Target, galactosyl transferase: MTALTFVVPVRHPKNARDWPQLKANLAQTVKSISAQAHPDWRGLIVANTGSDLPPLPDRFGVEWVDFAPNVLHDQGRATKQDFLEAFRLDKGRRVLRGMLSARGSRFFMISDDDDFVSARLAGFAAERPQAHGWRIATGWVWGDGGSVVMRHDNFNRVCGTSLVVRADAYGLPERFEDASADYIKSMLGGHYRVPGFLADRGAPLEDLPFDGAVYRIGQAGSHSMTPGIFKKYIFNREALRDPAQVWSHLKALRPLTASMRREFFGER

Starting minibinder: MDFLKLVMIEMLEDLADVTDNPKDKQFVLNFLEDIKATPDEKSLLSRKMVAFLRIISPREGISPRILNVDLDFFKEL

A model of the two together, with the target as the first chain:
Amino acid sequence: MTALTFVVPVRHPKNARDWPQLKANLAQTVKSISAQAHPDWRGLIVANTGSDLPPLPDRFGVEWVDFAPNVLHDQGRATKQDFLEAFRLDKGRRVLRGMLSARGSRFFMISDDDDFVSARLAGFAAERPQAHGWRIATGWVWGDGGSVVMRHDNFNRVCGTSLVVRADAYGLPERFEDASADYIKSMLGGHYRVPGFLADRGAPLEDLPFDGAVYRIGQAGSHSMTPGIFKKYIFNREALRDPAQVWSHLKALRPLTASMRREFFGER
Amino acid sequence: MDFLKLVMIEMLEDLADVTDNPKDKQFVLNFLEDIKATPDEKSLLSRKMVAFLRIISPREGISPRILNVDLDFFKEL
Repeated sequence: MTALTFVVPVRHPKNARDWPQLKANLAQTVKSISAQAHPDWRGLIVANTGSDLPPLPDRFGVEWVDFAPNVLHDQGRATKQDFLEAFRLDKGRRVLRGMLSARGSRFFMISDDDDFVSARLAGFAAERPQAHGWRIATGWVWGDGGSVVMRHDNFNRVCGTSLVVRADAYGLPERFEDASADYIKSMLGGHYRVPGFLADRGAPLEDLPFDGAVYRIGQAGSHSMTPGIFKKYIFNREALRDPAQVWSHLKALRPLTASMRREFFGER
Repeated sequence: MDFLKLVMIEMLEDLADVTDNPKDKQFVLNFLEDIKATPDEKSLLSRKMVAFLRIISPREGISPRILNVDLDFFKEL
């Protein structure tokens, strides 16, 4: 039984504005995951057949799928709620396929294809096989290419790469076809409400006692598409309505150290 | 490089990237060059940061409370 499997859902190529950039980001995420200090882990990419993926290390496999593109992603958007529902369904279906193919795993971590994870996660989980899992309460926000990070103490709210959950707590169905759309969206496609759902089922998550992941913002095409830390958290209208929150964000700024690059980016 | 200077440079780069008005963008870029040329002295950098925040607040919709930023905060960075 593998202690921890990282499940990395990748969107349909037609849903990617810039596939070469997605591929480069995914390579960095794969490098991050591969830096686990403990050997008892696997990575699993879930991608549409024919997707152009970066080279994968030996611990990574691919679950190939043939899902249609998410039509609400770039075309025919209705409402923000309709968009979020479609996004969660698409992501959740890919996650479900990955988890069902890796039933020999004790824990799963759903990892976005452009985020980074701590090298300490697999060892931490392997030593605690009886836990239901962990929520990353504290993590880092990083503006892509920058030298500054911001510590975020409500990390599970903002980042989907924030939960390590025991496989039997997910309540996985016998087959893909047995899962309802509601289950797929709420338990696998979303992240913020999952700790509450698990607590209601008698399987509460604990807070991870260390900074577990890095949420990347300001990726490729930074020309006003994805703002960096200062625009997102300091100089925007919503943040400026709460000066105390702005002040707390400024106090949370830290340099991106060599130690952090080793732990989260897999650099040596 | 001092961390306050690093923060100021990254902040100004972020602002320049998202500023579409050519005159405002050039103002941010000029200040960025000034900060790059400023010695690594926290008190001097802190005074320049406060001065910059005061200049841009009406243009960026920044809360008046943030304009009273304590210079000691910037020295702690």

All structures and outcomes here come from computing and comparing predicted interfaces, not from measurement.

## Step 1: Position 10

Q: What does p.Glu10Ile do in the binder's first helix?

A: It ranks far lower than the starting design, which remains the baseline. Glu10 lies against target Gly146, Val148 and Phe230 and hydrogen-bonds to the backbone of Ser147 and Val148. An isoleucine side chain cannot make these bonds, so an anchor is probably lost, although the variant has no reliable placement to inspect.

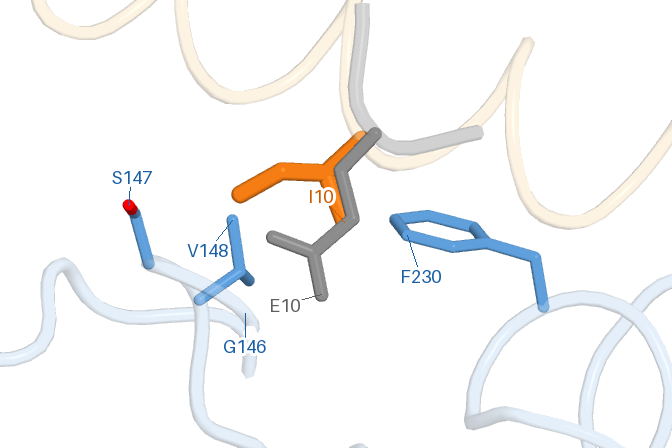
Close-up of p.Glu10Ile laid onto the earlier pose, with the old side chain gray, the new one orange, and target Gly146, Ser147, Val148 and Phe230 blue. The close-ups each come from a single predicted structure, whose polar contacts are dashed; only those that persist from model to model count as bonds in the text.

## Step 2: Position 3

Q: How does p.Phe3Gln, near the start of the same helix, compare?

A: This variant also ranks far lower, and Phe3 stays. Its ring rests on target Val148, Leu253, Arg254 and Pro255, all in strands. Polar glutamine presumably covers this largely nonpolar patch poorly, but its predicted position is too uncertain to assign contacts.

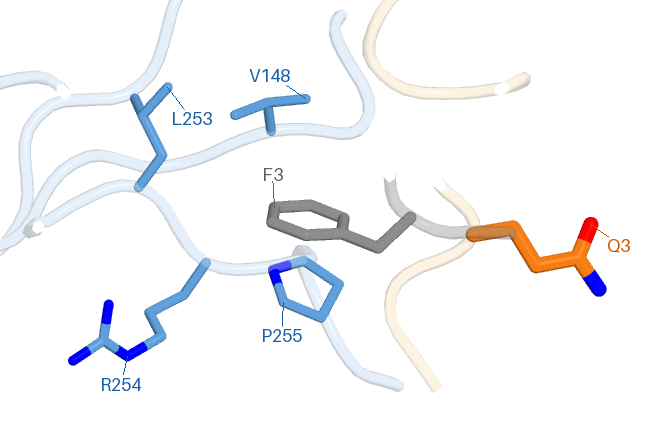
The p.Phe3Gln variant laid onto the earlier pose, beside target Val148, Leu253, Arg254 and Pro255.

## Step 3: Position 72

Q: What follows from p.Asp72Lys, a charge reversal in the binder's fourth helix?

A: The design ranks far higher and becomes the baseline. Asp72 has no consistent partner, whereas Lys72 lies against target Trp247, and a long, positively charged side chain generally suits an aromatic ring. The binder also shifts: its Asp14 gains packing and a backbone hydrogen bond with target Lys231, and its Ile66 meets target Pro243. The benefit may therefore extend beyond the lysine's own contact.

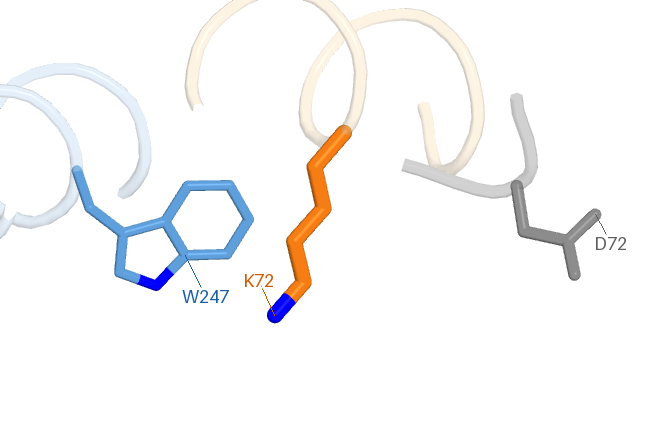
The p.Asp72Lys site and target Trp247, with the old binder laid onto the new pose.

## Step 4: Positions 6 and 24

Q: What happens when p.Leu6Ala in helix 1 is paired with p.Asp24Asn in helix 2?

A: The pair ranks higher, and both mutations carry forward. Leu6 sits against target Ser147, while the smaller alanine only grazes Ser147 and Val148. Binder position 24 makes no lasting target contact in either form. Elsewhere, binder Val18 gains a contact with target Phe235. That may help, but the contacts give no clear explanation, and neither mutation can be credited alone.

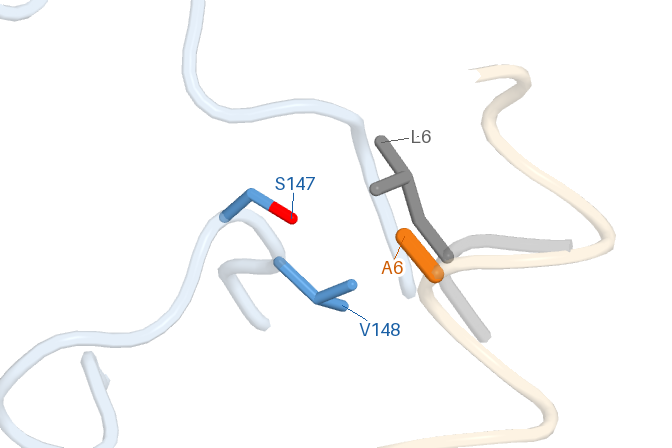
The p.Leu6Ala site beside target Ser147 and Val148.

## Step 5: Position 14

Q: Where does p.Asp14Tyr, in helix 1, place the design?

A: It ranks far lower, so the baseline keeps Asp14. The aspartate hydrogen-bonds to the backbone of target Ile229, Phe230 and Lys231. Tyrosine still packs in this region but trades those bonds for one to the backbone of target Phe235. Despite some new contacts from helix 4, binder Val7 loses target Phe230, Leu15 loses target Phe235, and Asp17 loses its salt bridge to target Lys231. A compact carboxylate seems to fit the start of this target helix much better than a bulky ring.

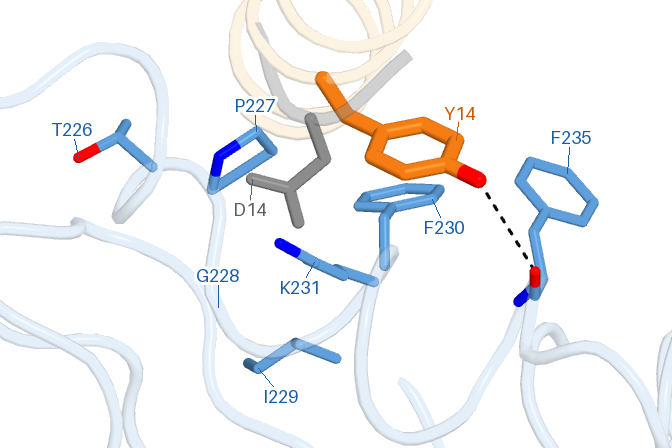
The p.Asp14Tyr site among target residues including Pro227, Ile229, Phe230, Lys231 and Phe235.

## Step 6: Position 70

Q: How does p.Asp70Phe fare in helix 4?

A: It ranks higher and joins the baseline. Asp70 only brushes target Val246 and Leu250, whereas phenylalanine settles against both and reaches Ile234 and Phe235 as well. The likely gain comes from replacing a charge beside this hydrophobic patch with a ring large enough to cover it.

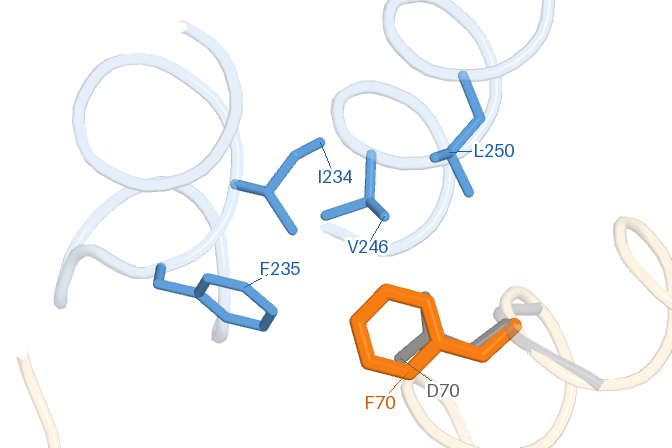
The p.Asp70Phe site with target Ile234, Phe235, Val246 and Leu250.

## Step 7: Position 72

Q: What is the effect of p.Lys72Met, which keeps a long side chain but removes its charge?

A: The variant ranks far lower, and Lys72 is retained. Methionine still meets target Trp247 and adds Pro243 and Leu250, so touching more residues is not enough. Binder Arg65 and Ile66 leave target Pro243 for other partners, with Arg65 approaching the like charge of target Arg241, and binder Val7 loses target Leu253. Both the missing charge beside the tryptophan and this rearrangement may contribute.

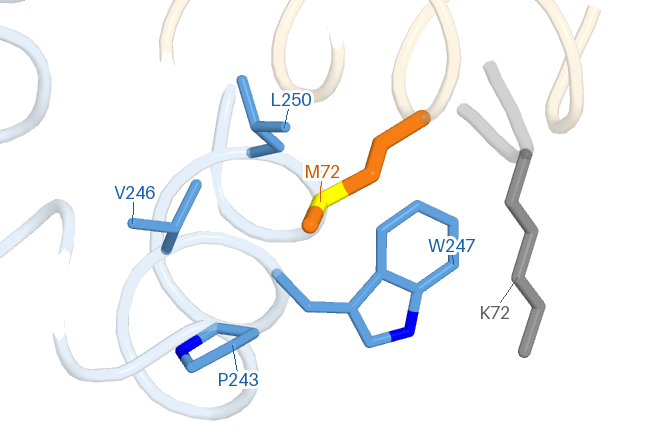
The p.Lys72Met site with target Pro243, Val246, Trp247 and Leu250.

## Step 8: Position 3

Q: How does a smaller nonpolar residue, introduced by p.Phe3Val, perform?

A: It ranks lower, leaving the baseline unchanged. Valine keeps the contact with target Pro255 but no longer reaches Val148, Leu253 or Arg254. Together with the glutamine result, this suggests that the position needs the breadth of a ring as well as nonpolar character.

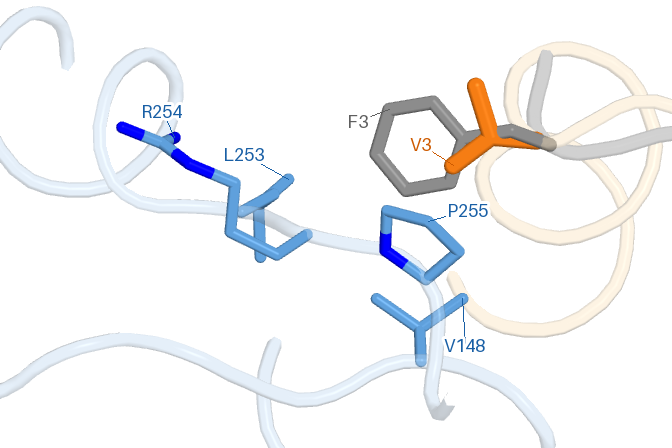
The p.Phe3Val site beside target Val148, Leu253, Arg254 and Pro255.

## Step 9: Position 70

Q: What comes of exchanging a ring for a branched chain with p.Phe70Leu?

A: The rank is about the same, and Phe70 stays. Leucine only skims target Ile234 and Leu250, giving up the ring's contacts with Phe235 and Val246, and binder Val18 also loses target Phe235. The contacts do not explain why this costs so little. Perhaps being nonpolar matters more here than covering the whole patch.

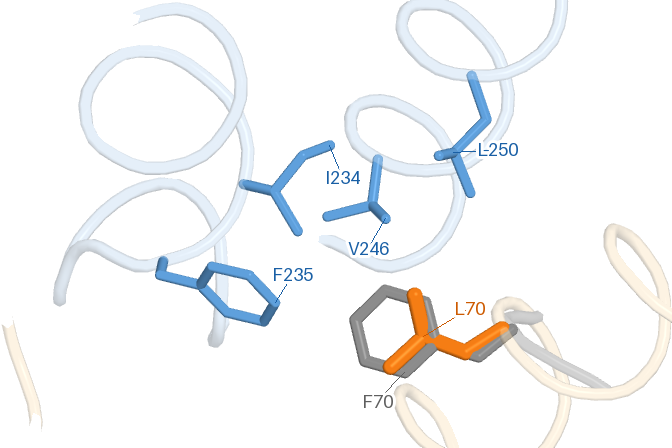
The p.Phe70Leu site with target Ile234, Phe235, Val246 and Leu250.

## Step 10: Positions 7 and 11

Q: What do p.Val7Ile and p.Met11Leu do together in helix 1?

A: They rank roughly level with the baseline, and neither is adopted. Ile7 meets target Val148, Phe230 and Leu253 just as valine does, and Leu11 preserves methionine's contacts with target Phe230 and Phe235. This hydrophobic face appears to tolerate conservative exchanges, at least in this combination.

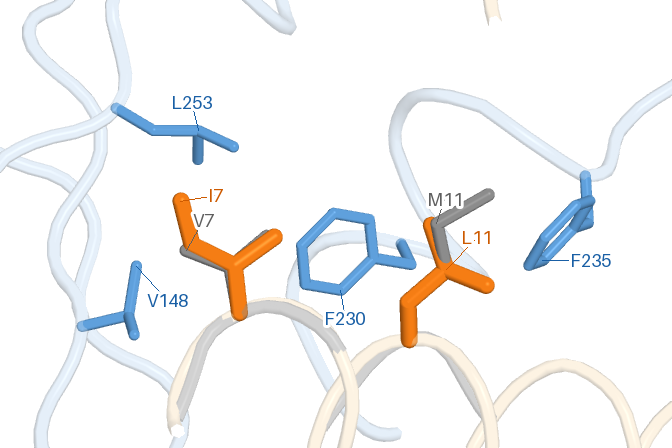
The p.Val7Ile and p.Met11Leu sites with target Val148, Phe230, Phe235 and Leu253.

## Step 11: Position 65

Q: How does the design respond to p.Arg65Lys in helix 4?

A: Its rank hardly moves, so Arg65 remains. Both side chains lean on target Pro243. Each has a long stem and a positive tip, which may be why they serve about equally well.

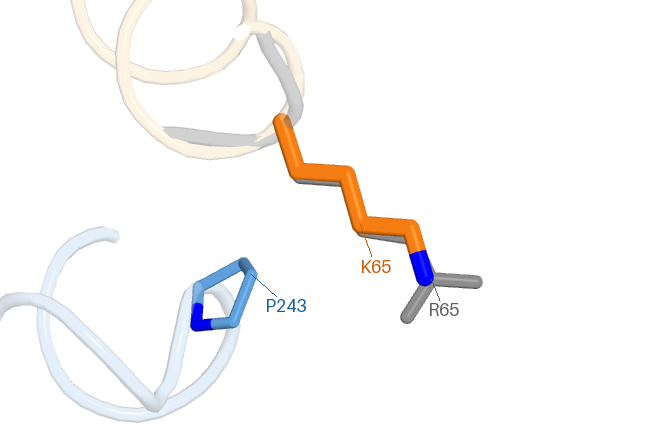
The p.Arg65Lys site next to target Pro243.

## Step 12: Position 63

Q: What does p.Ser63Met change in the loop before helix 4?

A: The variant ranks much like the baseline and is not carried forward. Serine makes glancing contact with target Leu240, and methionine only grazes Leu240 and Arg241. The longer side chain apparently finds little to settle against.

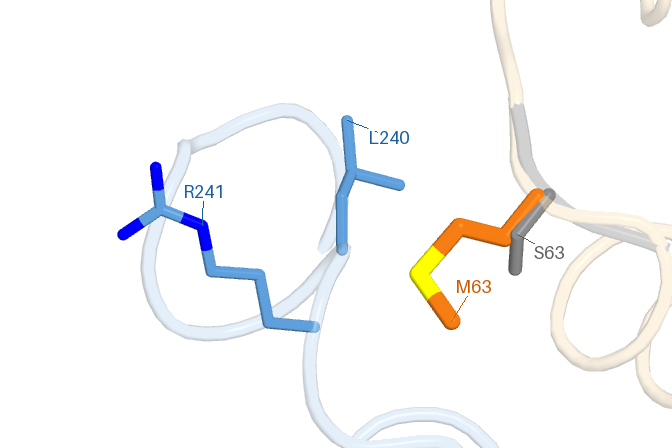
The p.Ser63Met site near target Leu240 and Arg241.

## Step 13: Position 15

Q: Where does p.Leu15Trp, which enlarges a side chain in helix 1, rank?

A: It ranks about even with the baseline, which keeps Leu15. Tryptophan contacts target Phe235 as leucine does, while binder Phe70 loses its contact with that same residue. Any benefit of the larger ring may be offset by this loss.

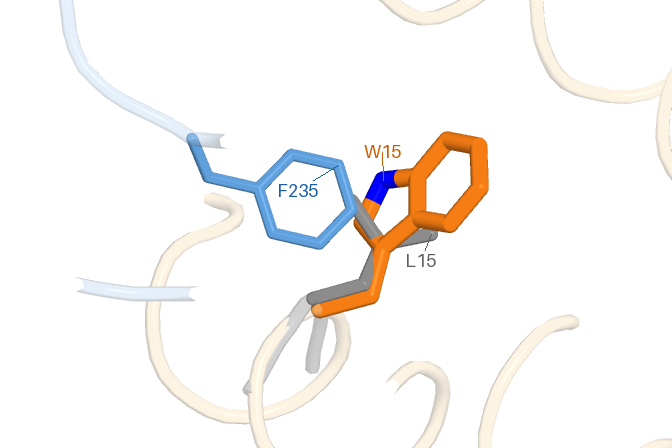
The p.Leu15Trp site beside target Phe235.

## Step 14: Position 11

Q: What results from adding an aromatic ring with p.Met11Phe?

A: The rank is essentially unchanged, and Met11 stays. Either residue lies against target Phe230 and Phe235. Binder Asp14 gains a hydrogen bond to the backbone of target Ile229, while binder Val7 loses target Leu253. As with leucine, a nonpolar side chain seems sufficient, with no evident reward for a ring.

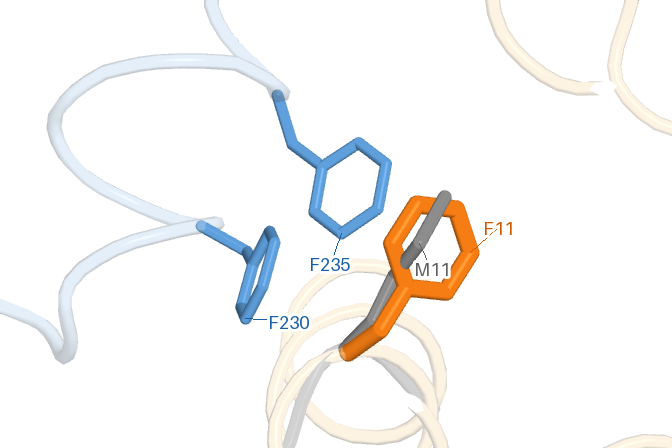
The p.Met11Phe site with target Phe230 and Phe235.

## Step 15: Positions 70 and 76

Q: How do p.Phe70Asn and p.Glu76Lys fare together in helix 4?

A: The combination ranks lower, and neither mutation is kept. Asn70 only brushes target Ile234, Val246 and Leu250 and misses Phe235. Lys76 gives up glutamate's faint contacts with target Trp247 and Lys251, while binder Asp14 gains a bond to the backbone of target Ile229. A polar residue at position 70 is a plausible cause, consistent with aspartate and leucine there, but the two mutations cannot be separated.

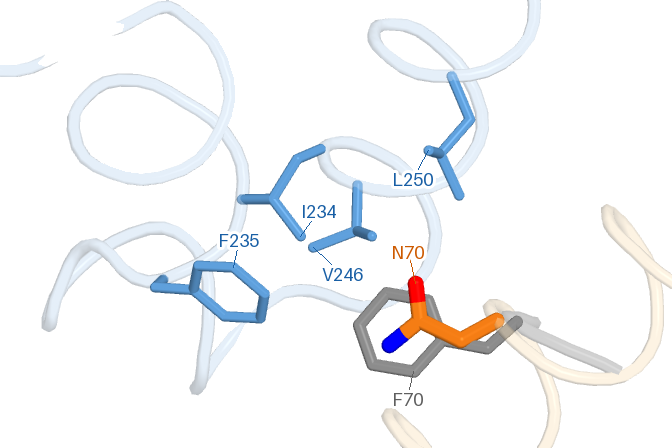
The p.Phe70Asn site with target Ile234, Phe235, Val246 and Leu250.

## What the predictions favor

The best design overall is the baseline set in step 6, carrying p.Leu6Ala, p.Asp24Asn, p.Asp70Phe and p.Asp72Lys. It ranks far higher than the start, and its interface is predicted with confidence.

Final sequence: MDFLKAVMIEMLEDLADVTDNPKNKQFVLNFLEDIKATPDEKSLLSRKMVAFLRIISPREGISPRILNVFLKFFKEL

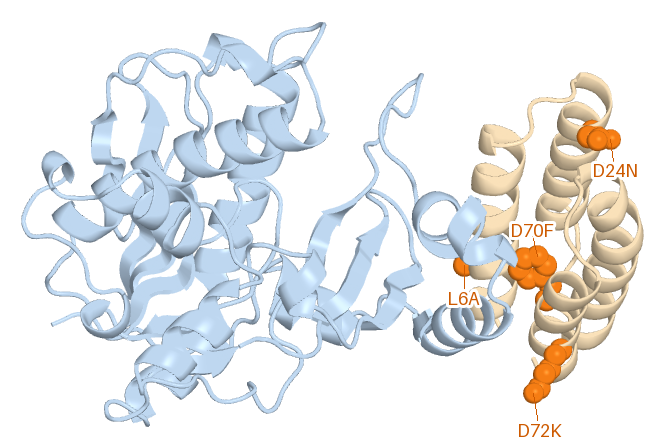
The whole final complex, with the target pale blue, the binder pale orange and side chains that differ from the start as orange spheres.

On the binder's first helix, the predictions favor a hydrophobic face with polar anchors. Phe3 supplies a broad ring across the target's strands. Glu10 hydrogen-bonds to the target backbone at Ser147 and Val148, and Asp14 does so at Phe230 and Lys231. Binder positions 7, 11 and 15 cover the area around target Phe230 and Phe235 and accept the other nonpolar residues tried, without gain.

On the fourth helix, they favor a nonpolar residue at position 70, either phenylalanine or leucine, and lysine at 72 against target Trp247. Position 65 takes arginine or lysine. Binder Ile66, Val69 and Phe73 add hydrophobic contacts, though alternatives there are untested.

The changes to avoid are replacing the acidic anchors with nonpolar or bulky residues, putting a smaller or polar side chain at position 3, using aspartate or methionine at 72, and probably leaving a small polar residue at 70.